The target is a bacterial sulfurtransferase of the TusA family: MDVKEDHLLDARGLKCPMPSVKTALALEQLESGGIVKVIIDDPVSRNDLPQWVKGNGHHVLGIEEKDDCVEVYVKKGGG

The starting binder is an antibody Fv, numbered sequentially along each chain: VH: EVQLLESGGDLIQPGGSLRLSCAASGVTISEYRMSWVRQAPGKGLEWVSIILRNGQAYYADSVKGRFTISRDNSKNTLYLQMHSLRAEDTAVYYCARLTEYLSMDVWGKGTTVTVSS VL: DIVMTQSPSFLSASVGDRVTITCRASQGIDSELAWYQQKPGKAPKLLIQAASTLQSGVPSRFSGSGSGTEFTLTISSLQPEDFATYYCQQDKQLPFTFGQGTKVEIK

Predicted structure:
């Protein structure tokens, strides 16, 4: 991903649903269109976080797989 | 001034149902994450449930499937609907407002639920 | 679940004493730790959030420290109104969990 995030959320070590909870908190601090990069290593959250993002009116810009984690780029929806 | 006031606690038989209410004033509850926490007689605090601003809810394993947290924004009121009550659900139930750090900075006075034959 | 263990469970102290309460987490929680005070028949009161951030209206004799797995609540000079039960709570991972409490009583 060649996308500059406005906020980095390191959610490694957290298990579902905590990555989604923390992402919601981070998005509350941003204006519409703001971007959060979320780092997760929980296998369940790998599927659940993108679904949560879409279900809450936000956008998954991309997902980057790394050696021991996944980076999810989330764009805050207009509401 | 922000205030939370719980009601609906009662003496009830096992298997029964109750709905607890938490009326808020000085705050719009839809703008905050809200929680229920309980305390059995002479015991410590136990987290029960949280509802996020977007309406998503999460529960302690001990109440999952039996309790439902919800809110009515038009009445500025948080609810805890309890079904299939058990003796171990006997406690004072507090509603609480959460900060952005998920700490509980405003608590209600509590309402007492007693589950006994 | 993250288990929170407080030490001591019971503490007897005199007015003016420095009181230290320890809270240990069963796994790392960074600084995601709150301290509450509870008096009999009353709701808990938030003293400290994020391990060390003192809440508005809480006396400066209260302080918190620690990160990772070990945390401390300190009362620098105990006052009569400080006799209460103190709870730590982690908010890093659901379910949120509390320590068993530390009851501070007058000697």
């Amino acid at each position: 991903m060649d996308v500059k995030e406005d906020h980095l959320l390191d959610a490694r070590g957290l298990k579902c649903p905590m990555p989604s909870v923390k992402t919601a908190l981070a998005l509350e601090q941003l204006e519409s269109g703001g971007i959060v990069k979320v780092i997760i290593d929980d296998p369940v959250s790998r599927n659940d976080l993108p679904q949560w993002v879409k279900g809450n009116g936000h956008h998954v810009l991309g997902i980057e797989e790394k050696d021991d984690c996944v980076e999810v780029y989330v764009k805050k929806g207009g509401g | 001034e922000v205030q939370l006031l719980e009601s609906g606690g009662d003496l009830i038989q096992p298997g029964g149902s109750l709905r607890l209410s938490c009326a808020a004033s000085g705050v719009t509850i839809s703008e905050y994450r809200m929680s229920w926490v309980r305390q059995a007689p002479g015991k410590g605090l136990e987290w029960v449930s949280i509802i996020l601003r977007n309406g998503q809810a999460y529960y302690a394993d001990s109440v999952k499937g039996r309790f439902t947290i919800s809110r009515d924004n038009s009445k500025n009121t948080l609810y805890l609907q309890m079904h299939s009550l058990r003796a171990e659900d006997t406690a004072v139930y507090y509603c609480a407002r959460l900060t952005e750090y998920l700490s509980m900075d405003v608590w209600g006075k509590g309402t007492t639920v007693t589950v006994s034959s | 679940d993250i288990v929170m263990t407080q030490s001591p469970s019971f503490l007897s102290a005199s007015v003016g004493d420095r009181v230290t309460i320890t809270c240990r987490a069963s796994q790392g929680i960074d600084s995601e730790l709150a301290w509450y005070q509870q008096k009999p028949g009353k709701a808990p009161k938030l003293l400290i959030q994020a391990a060390s951030t003192l809440q508005s209206g809480v006396p400066s004799r209260f302080s918190g420290s620690g990160s990772g797995t070990e945390f401390t609540l300190t009362i620098s000079s105990l006052q009569p109104e400080d006799f209460a039960t103190y709870y730590c709570q982690q908010d890093k991972q659901l379910p949120f969990t509390f320590g068993q409490g530390t009851k501070v009583e007058i000697k």

The site on the target comprises helix residues Met18, Val21, Lys22, Ala24, Leu25, Glu28, Gln29, Trp52 and Asn56, and loop residues Arg12, Gly13, Leu14, Lys15 and Pro17. All structures and outcomes here are computed, so experiments might tell a different story. Each variant is built on and compared with the template, the best design so far.

What happens with aspartate in place of light-chain Glu32, which forms a salt bridge with the target's Lys22? Predicted binding is about the same, and the template stays. The shorter side chain makes no steady target contact, suggesting that the bridge contributes little.

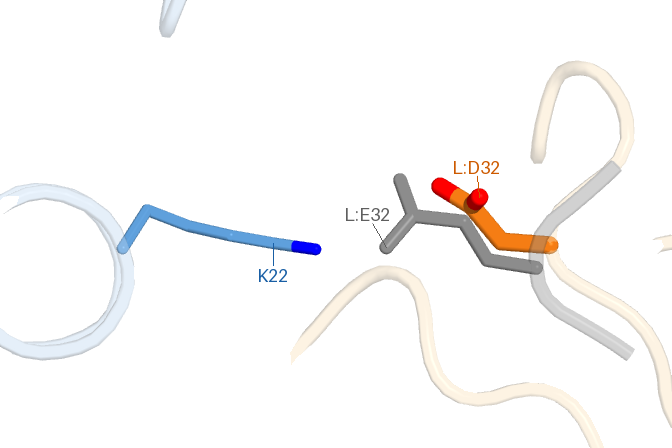
Light-chain Glu32 to aspartate near Lys22, with the old side chain gray, the new one orange and the target blue. Only one of the repeated predictions is pictured each time, with dashes for its possible hydrogen bonds; only those that persist from model to model count as bonds in the text.

And with asparagine in place of that same Glu32, Lys22's partner? This variant is predicted to bind more tightly and becomes the template. Asn32 only grazes Lys22, so contacts do not explain the gain, though a neutral group may be easier to shield from water.

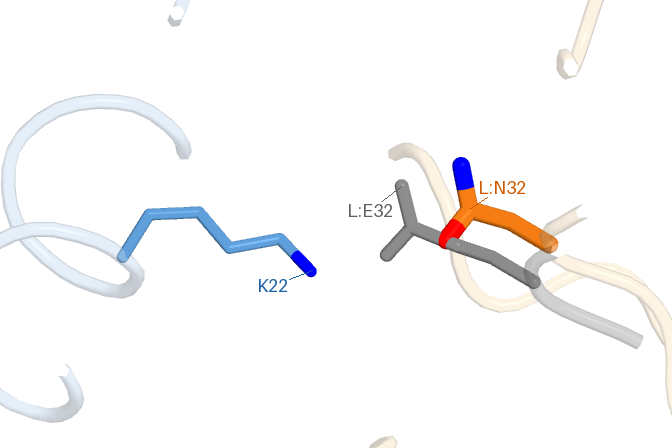
Light-chain Glu32 to asparagine, beside the target's Lys22.

What about methionine in place of light-chain Leu94, which rests against the target's Met18? The change is predicted to improve binding greatly and is kept. Met94 touches both Pro17 and Met18, and light-chain Phe96 now reaches Met18, although light-chain Gln93 loses its contacts with Lys15. A flexible, unbranched side chain probably fits this nonpolar patch better.

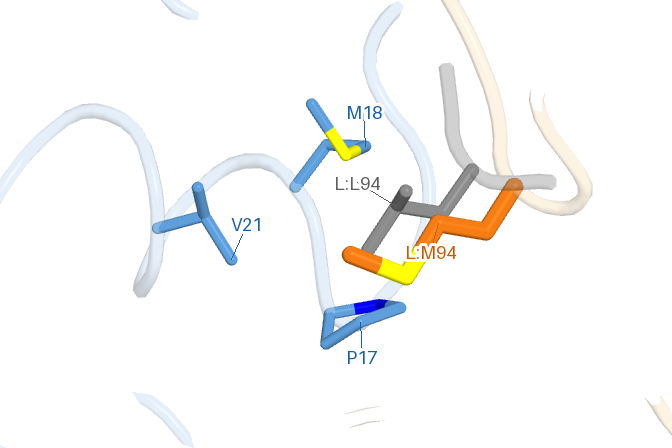
Light-chain Leu94 to methionine, with the target's Pro17, Met18 and Val21.

How does the design take tyrosine in place of heavy-chain Leu102, which packs against the target's Leu25? The variant is predicted to bind far more weakly and is dropped. The model cannot place it reliably on the target, so its contacts are unknown. The ring may be too bulky for the space beside the helix.

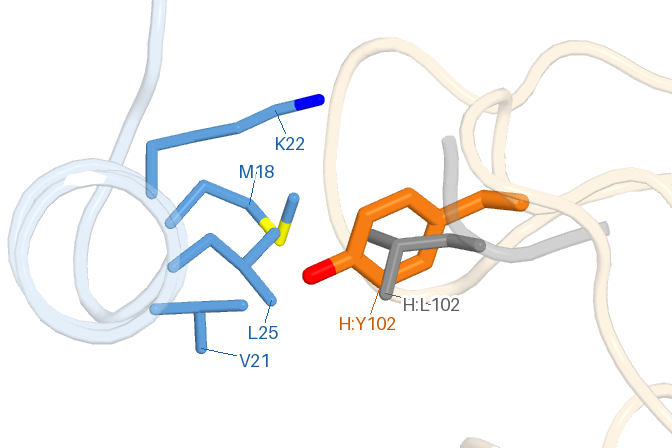
Heavy-chain Leu102 to tyrosine, with the target's Met18, Val21, Lys22 and Leu25.

What comes of phenylalanine in place of heavy-chain Asn54, which hydrogen-bonds to the target's Asn56? Predicted binding hardly moves, and the template stands. Phe54 and heavy-chain Arg33 gain packing against Glu28, while heavy-chain Gln56 shifts its hydrogen bond from the target's Trp52 to Asn56. Gains and losses seem to cancel.

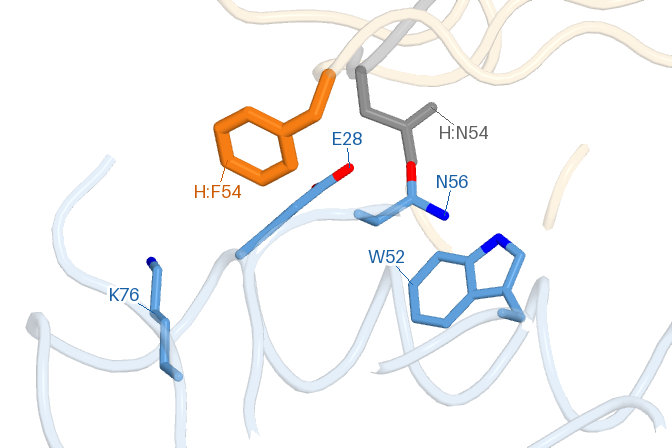
Heavy-chain Asn54 to phenylalanine, with the target's Glu28, Trp52, Asn56 and Lys76.

What if histidine in place of heavy-chain Tyr32, threonine in place of heavy-chain Leu98 and arginine in place of light-chain Lys92 come together? Of the old residues, only Lys92 steadily touches the target, at Leu14. The combination is predicted to improve binding, and all three changes enter the template. His32 and Thr98 make no steady contact, while Arg92 keeps Leu14 and hydrogen-bonds to the backbone of the target's Arg12. That bond could help, but no change can be credited alone.

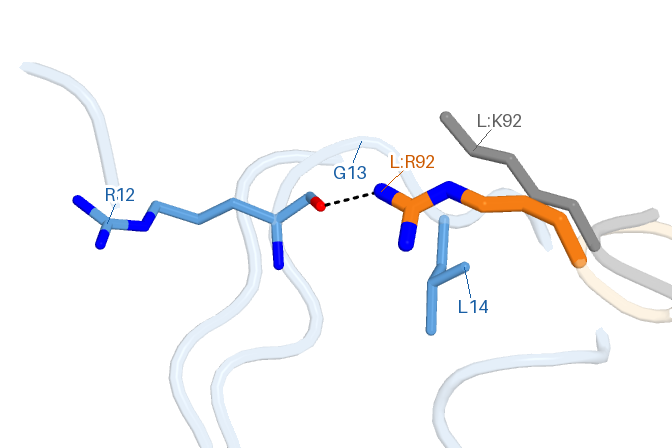
Light-chain Lys92 to arginine, with the target's Arg12, Gly13 and Leu14.

What does tryptophan do in place of heavy-chain Tyr58, which lies against the target's Pro17 and Val21? It is predicted to impair binding, so tyrosine stays. Trp58 touches the same residues, leaving the loss unexplained by contacts. Perhaps the larger ring sits less comfortably.

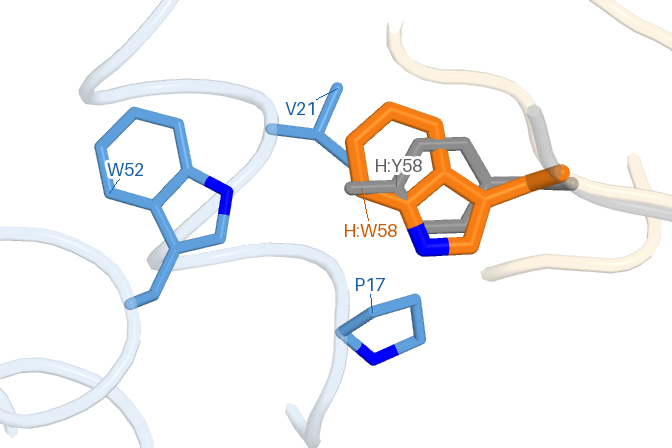
Heavy-chain Tyr58 to tryptophan, with the target's Pro17, Val21 and Trp52.

How about glutamate in place of heavy-chain Gln56, phenylalanine in place of heavy-chain Tyr58 and tyrosine in place of light-chain Arg92? The old residues meet the target at Trp52, at Pro17 and Val21, and at Arg12 and Leu14, respectively. Predicted binding stays level, and none is adopted. Glu56 keeps the hydrogen bond to Trp52 without the packing, and Phe58 keeps both contacts. Tyr92 bonds to the Gly13 backbone and packs against Gly13 and Leu14. In the light chain, Asn32 and Gln93 gain hydrogen bonds to the target's Lys22 and Lys15 backbone, while Met94 loses Pro17. These trades may offset one another.

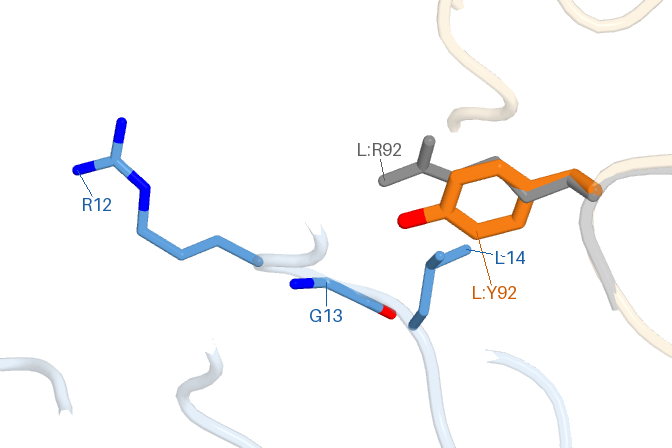
Light-chain Arg92 to tyrosine, with the target's Arg12, Gly13 and Leu14.

What follows from arginine in place of heavy-chain Glu100, which just brushes the target's Leu25 and Gln29? The model predicts similar binding, so glutamate remains. Arg100 is equally marginal, which is probably why reversing the charge matters so little.

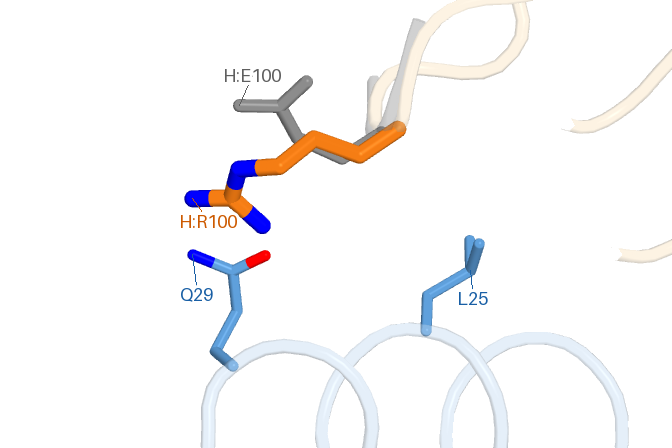
Heavy-chain Glu100 to arginine, near the target's Leu25 and Gln29.

And serine in place of light-chain Thr53, which has no steady target contact? Predicted binding is essentially unchanged, as is the template. Serine also stays clear, so the lost methyl group presumably goes unnoticed.

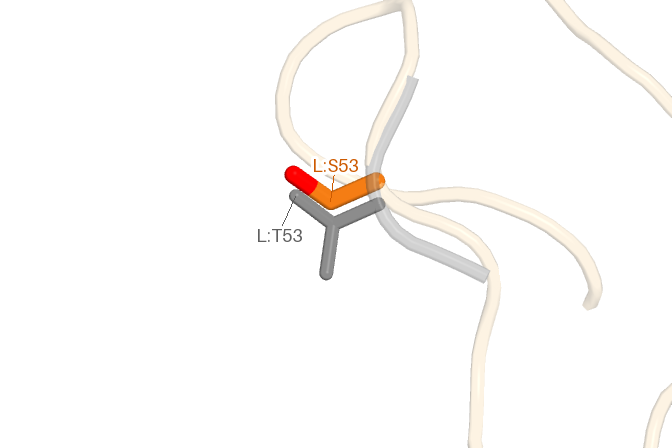
Light-chain Thr53 to serine, with no target residue close enough to draw.

What is the effect of aspartate in place of heavy-chain Gln56, which hydrogen-bonds to and packs against the target's Trp52? Binding is predicted to hold steady, and glutamine is retained. Asp56 keeps only the hydrogen bond, suggesting that the packing is dispensable.

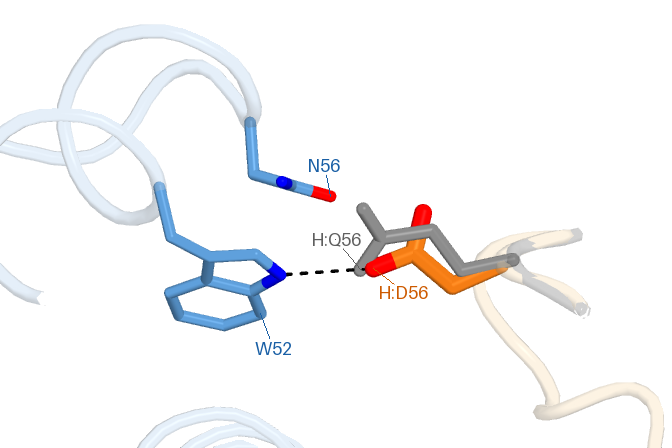
Heavy-chain Gln56 to aspartate, with the target's Trp52 and Asn56.

What happens in the heavy chain with lysine in place of Arg33, asparagine in place of Arg53 and serine in place of Leu102? Both arginines form salt bridges with the target's Glu28, and Arg33 and Leu102 pack against Leu25. Predicted binding is far weaker, and the variant is set aside. No trustworthy bound arrangement emerges. Disturbing both charge pairing and nonpolar cover is a plausible cause, but the blame cannot be divided.

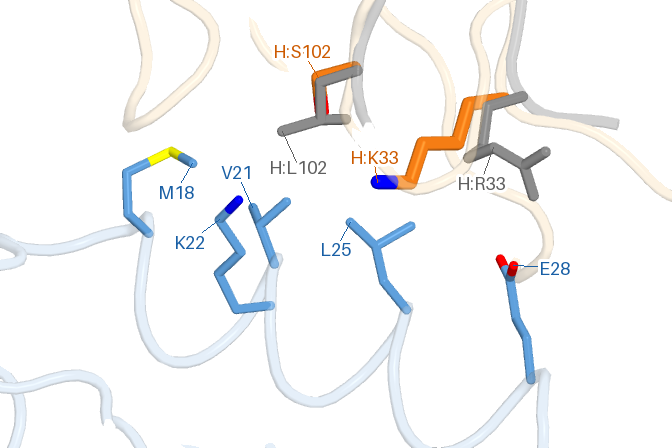
Heavy-chain Arg33 to lysine and Leu102 to serine, laid onto the earlier design's pose, with the target's Met18, Val21, Lys22, Leu25 and Glu28.

What of tryptophan in place of heavy-chain Tyr58, aspartate in place of light-chain Asn32 and tyrosine in place of light-chain Phe96? The first touches the target's Pro17 and Val21, the second grazes Lys22, and the third meets Met18. This variant is predicted to bind more weakly and goes no further. Trp58 and Tyr96 keep their predecessors' partners, while Asp32 has no steady contact. Tryptophan's earlier result alone makes it a suspect, without clearing the others.

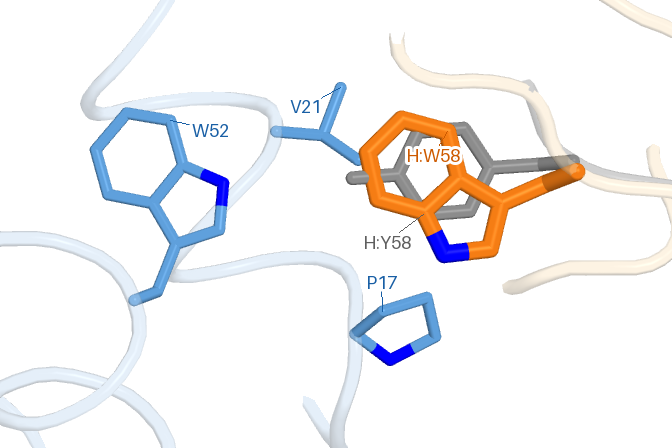
Heavy-chain Tyr58 to tryptophan, with the target's Pro17, Val21 and Trp52.

How does aspartate fare by itself in place of light-chain Asn32, at the fringe of the target's Lys22? Predicted binding is much the same, so asparagine stays. This time Asp32 forms a salt bridge with Lys22, and light-chain Gln93 packs against Leu14. Again the bridge appears to buy little, perhaps because water competes for both charges.

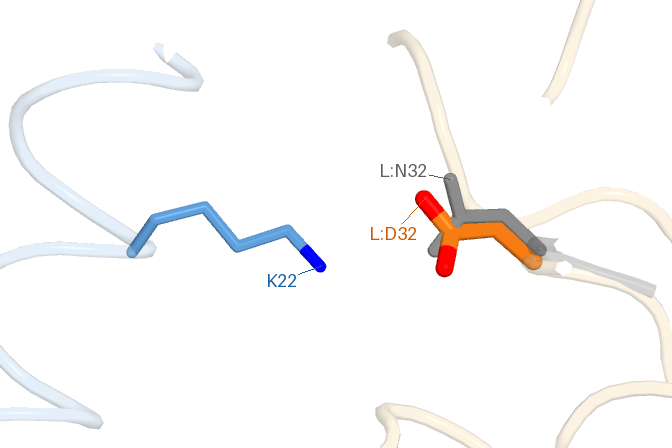
Light-chain Asn32 to aspartate, beside the target's Lys22.

Where do we land with glutamate in place of Arg33, phenylalanine in place of Gln56 and threonine in place of Tyr58, all in the heavy chain? The old residues engage the target's Leu25 and Glu28, its Trp52, and its Pro17 and Val21, respectively. The changes are predicted to impair binding severely and are discarded. Glu33 still touches Leu25 but puts a negative charge near Glu28. Phe56 packs against Val21 and Trp52, while Thr58 makes no steady contact. Repulsion and lost ring packing may both contribute.

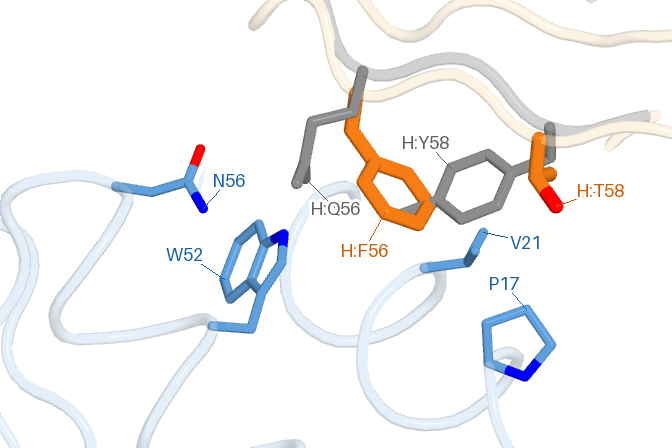
Heavy-chain Gln56 to phenylalanine and Tyr58 to threonine, with the target's Pro17, Val21, Trp52 and Asn56.

What about methionine in place of light-chain Gln55, which has no lasting contact with the target? No real difference in binding is predicted, and the template holds. Met55 makes no steady contact either, likely lying too far away to matter.

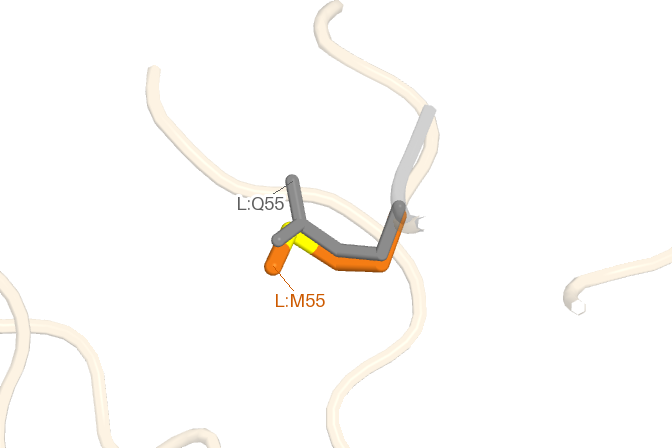
Light-chain Gln55 to methionine, with no target residue within drawing range.

And tryptophan in place of light-chain Arg92, which bonds to the target's Arg12 backbone and leans on Leu14? Predicted binding is comparable, so arginine stays. Trp92 packs against Gly13 and Leu14 without the hydrogen bond, and light-chain Met94 loses Pro17. The broad ring may make up for those losses.

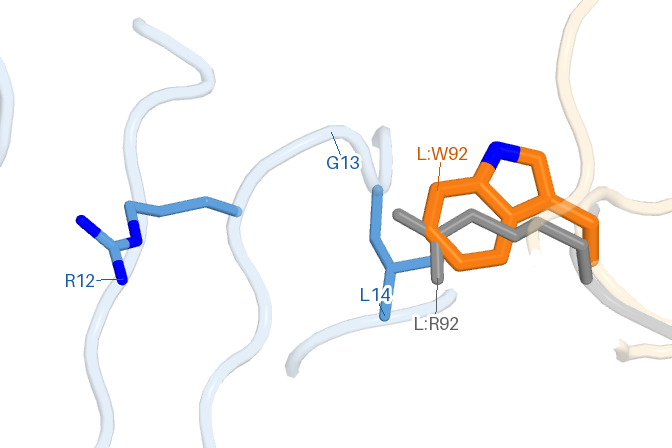
Light-chain Arg92 to tryptophan, with the target's Arg12, Gly13 and Leu14.

The best design overall carries light-chain Asn32, Arg92 and Met94 with heavy-chain His32 and Thr98, and is predicted to bind far more tightly than the start: VH: EVQLLESGGDLIQPGGSLRLSCAASGVTISEHRMSWVRQAPGKGLEWVSIILRNGQAYYADSVKGRFTISRDNSKNTLYLQMHSLRAEDTAVYYCARTTEYLSMDVWGKGTTVTVSS VL: DIVMTQSPSFLSASVGDRVTITCRASQGIDSNLAWYQQKPGKAPKLLIQAASTLQSGVPSRFSGSGSGTEFTLTISSLQPEDFATYYCQQDRQMPFTFGQGTKVEIK

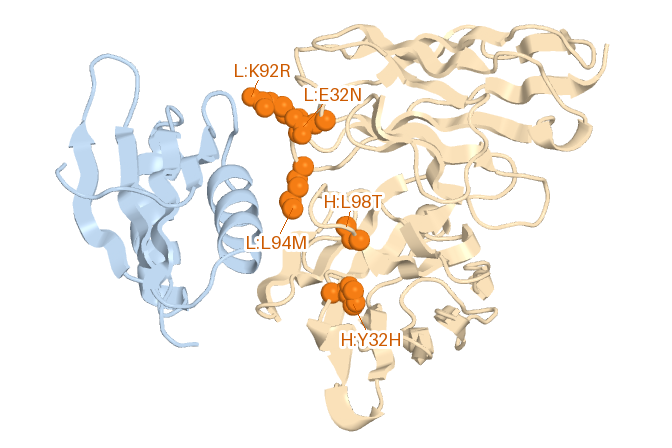
The final complex, with the target pale blue, the binder pale orange and side chains that differ from the start as orange spheres.

So what does this target want? The predictions favor close nonpolar packing over its Pro17, Met18, Val21 and Leu25. Light-chain Met94 brings the clearest single gain, and it works alongside light-chain Phe96, heavy-chain Leu52, a single aromatic ring at heavy-chain 58 and leucine at heavy-chain 102. They also favor keeping heavy-chain Arg33 and Arg53 opposite the target's Glu28, though neither is tested alone.

The edges look more forgiving. Light-chain 92 accepts arginine or an aromatic against the target's Leu14 loop, heavy-chain 56 accepts several hydrogen-bonding partners for the target's Trp52, and light-chain 32 needs no salt bridge to Lys22. The predictions argue against tyrosine at heavy-chain 102 and tryptophan at heavy-chain 58 and, less directly, against stripping the packing at those positions or placing an acid beside the target's Glu28.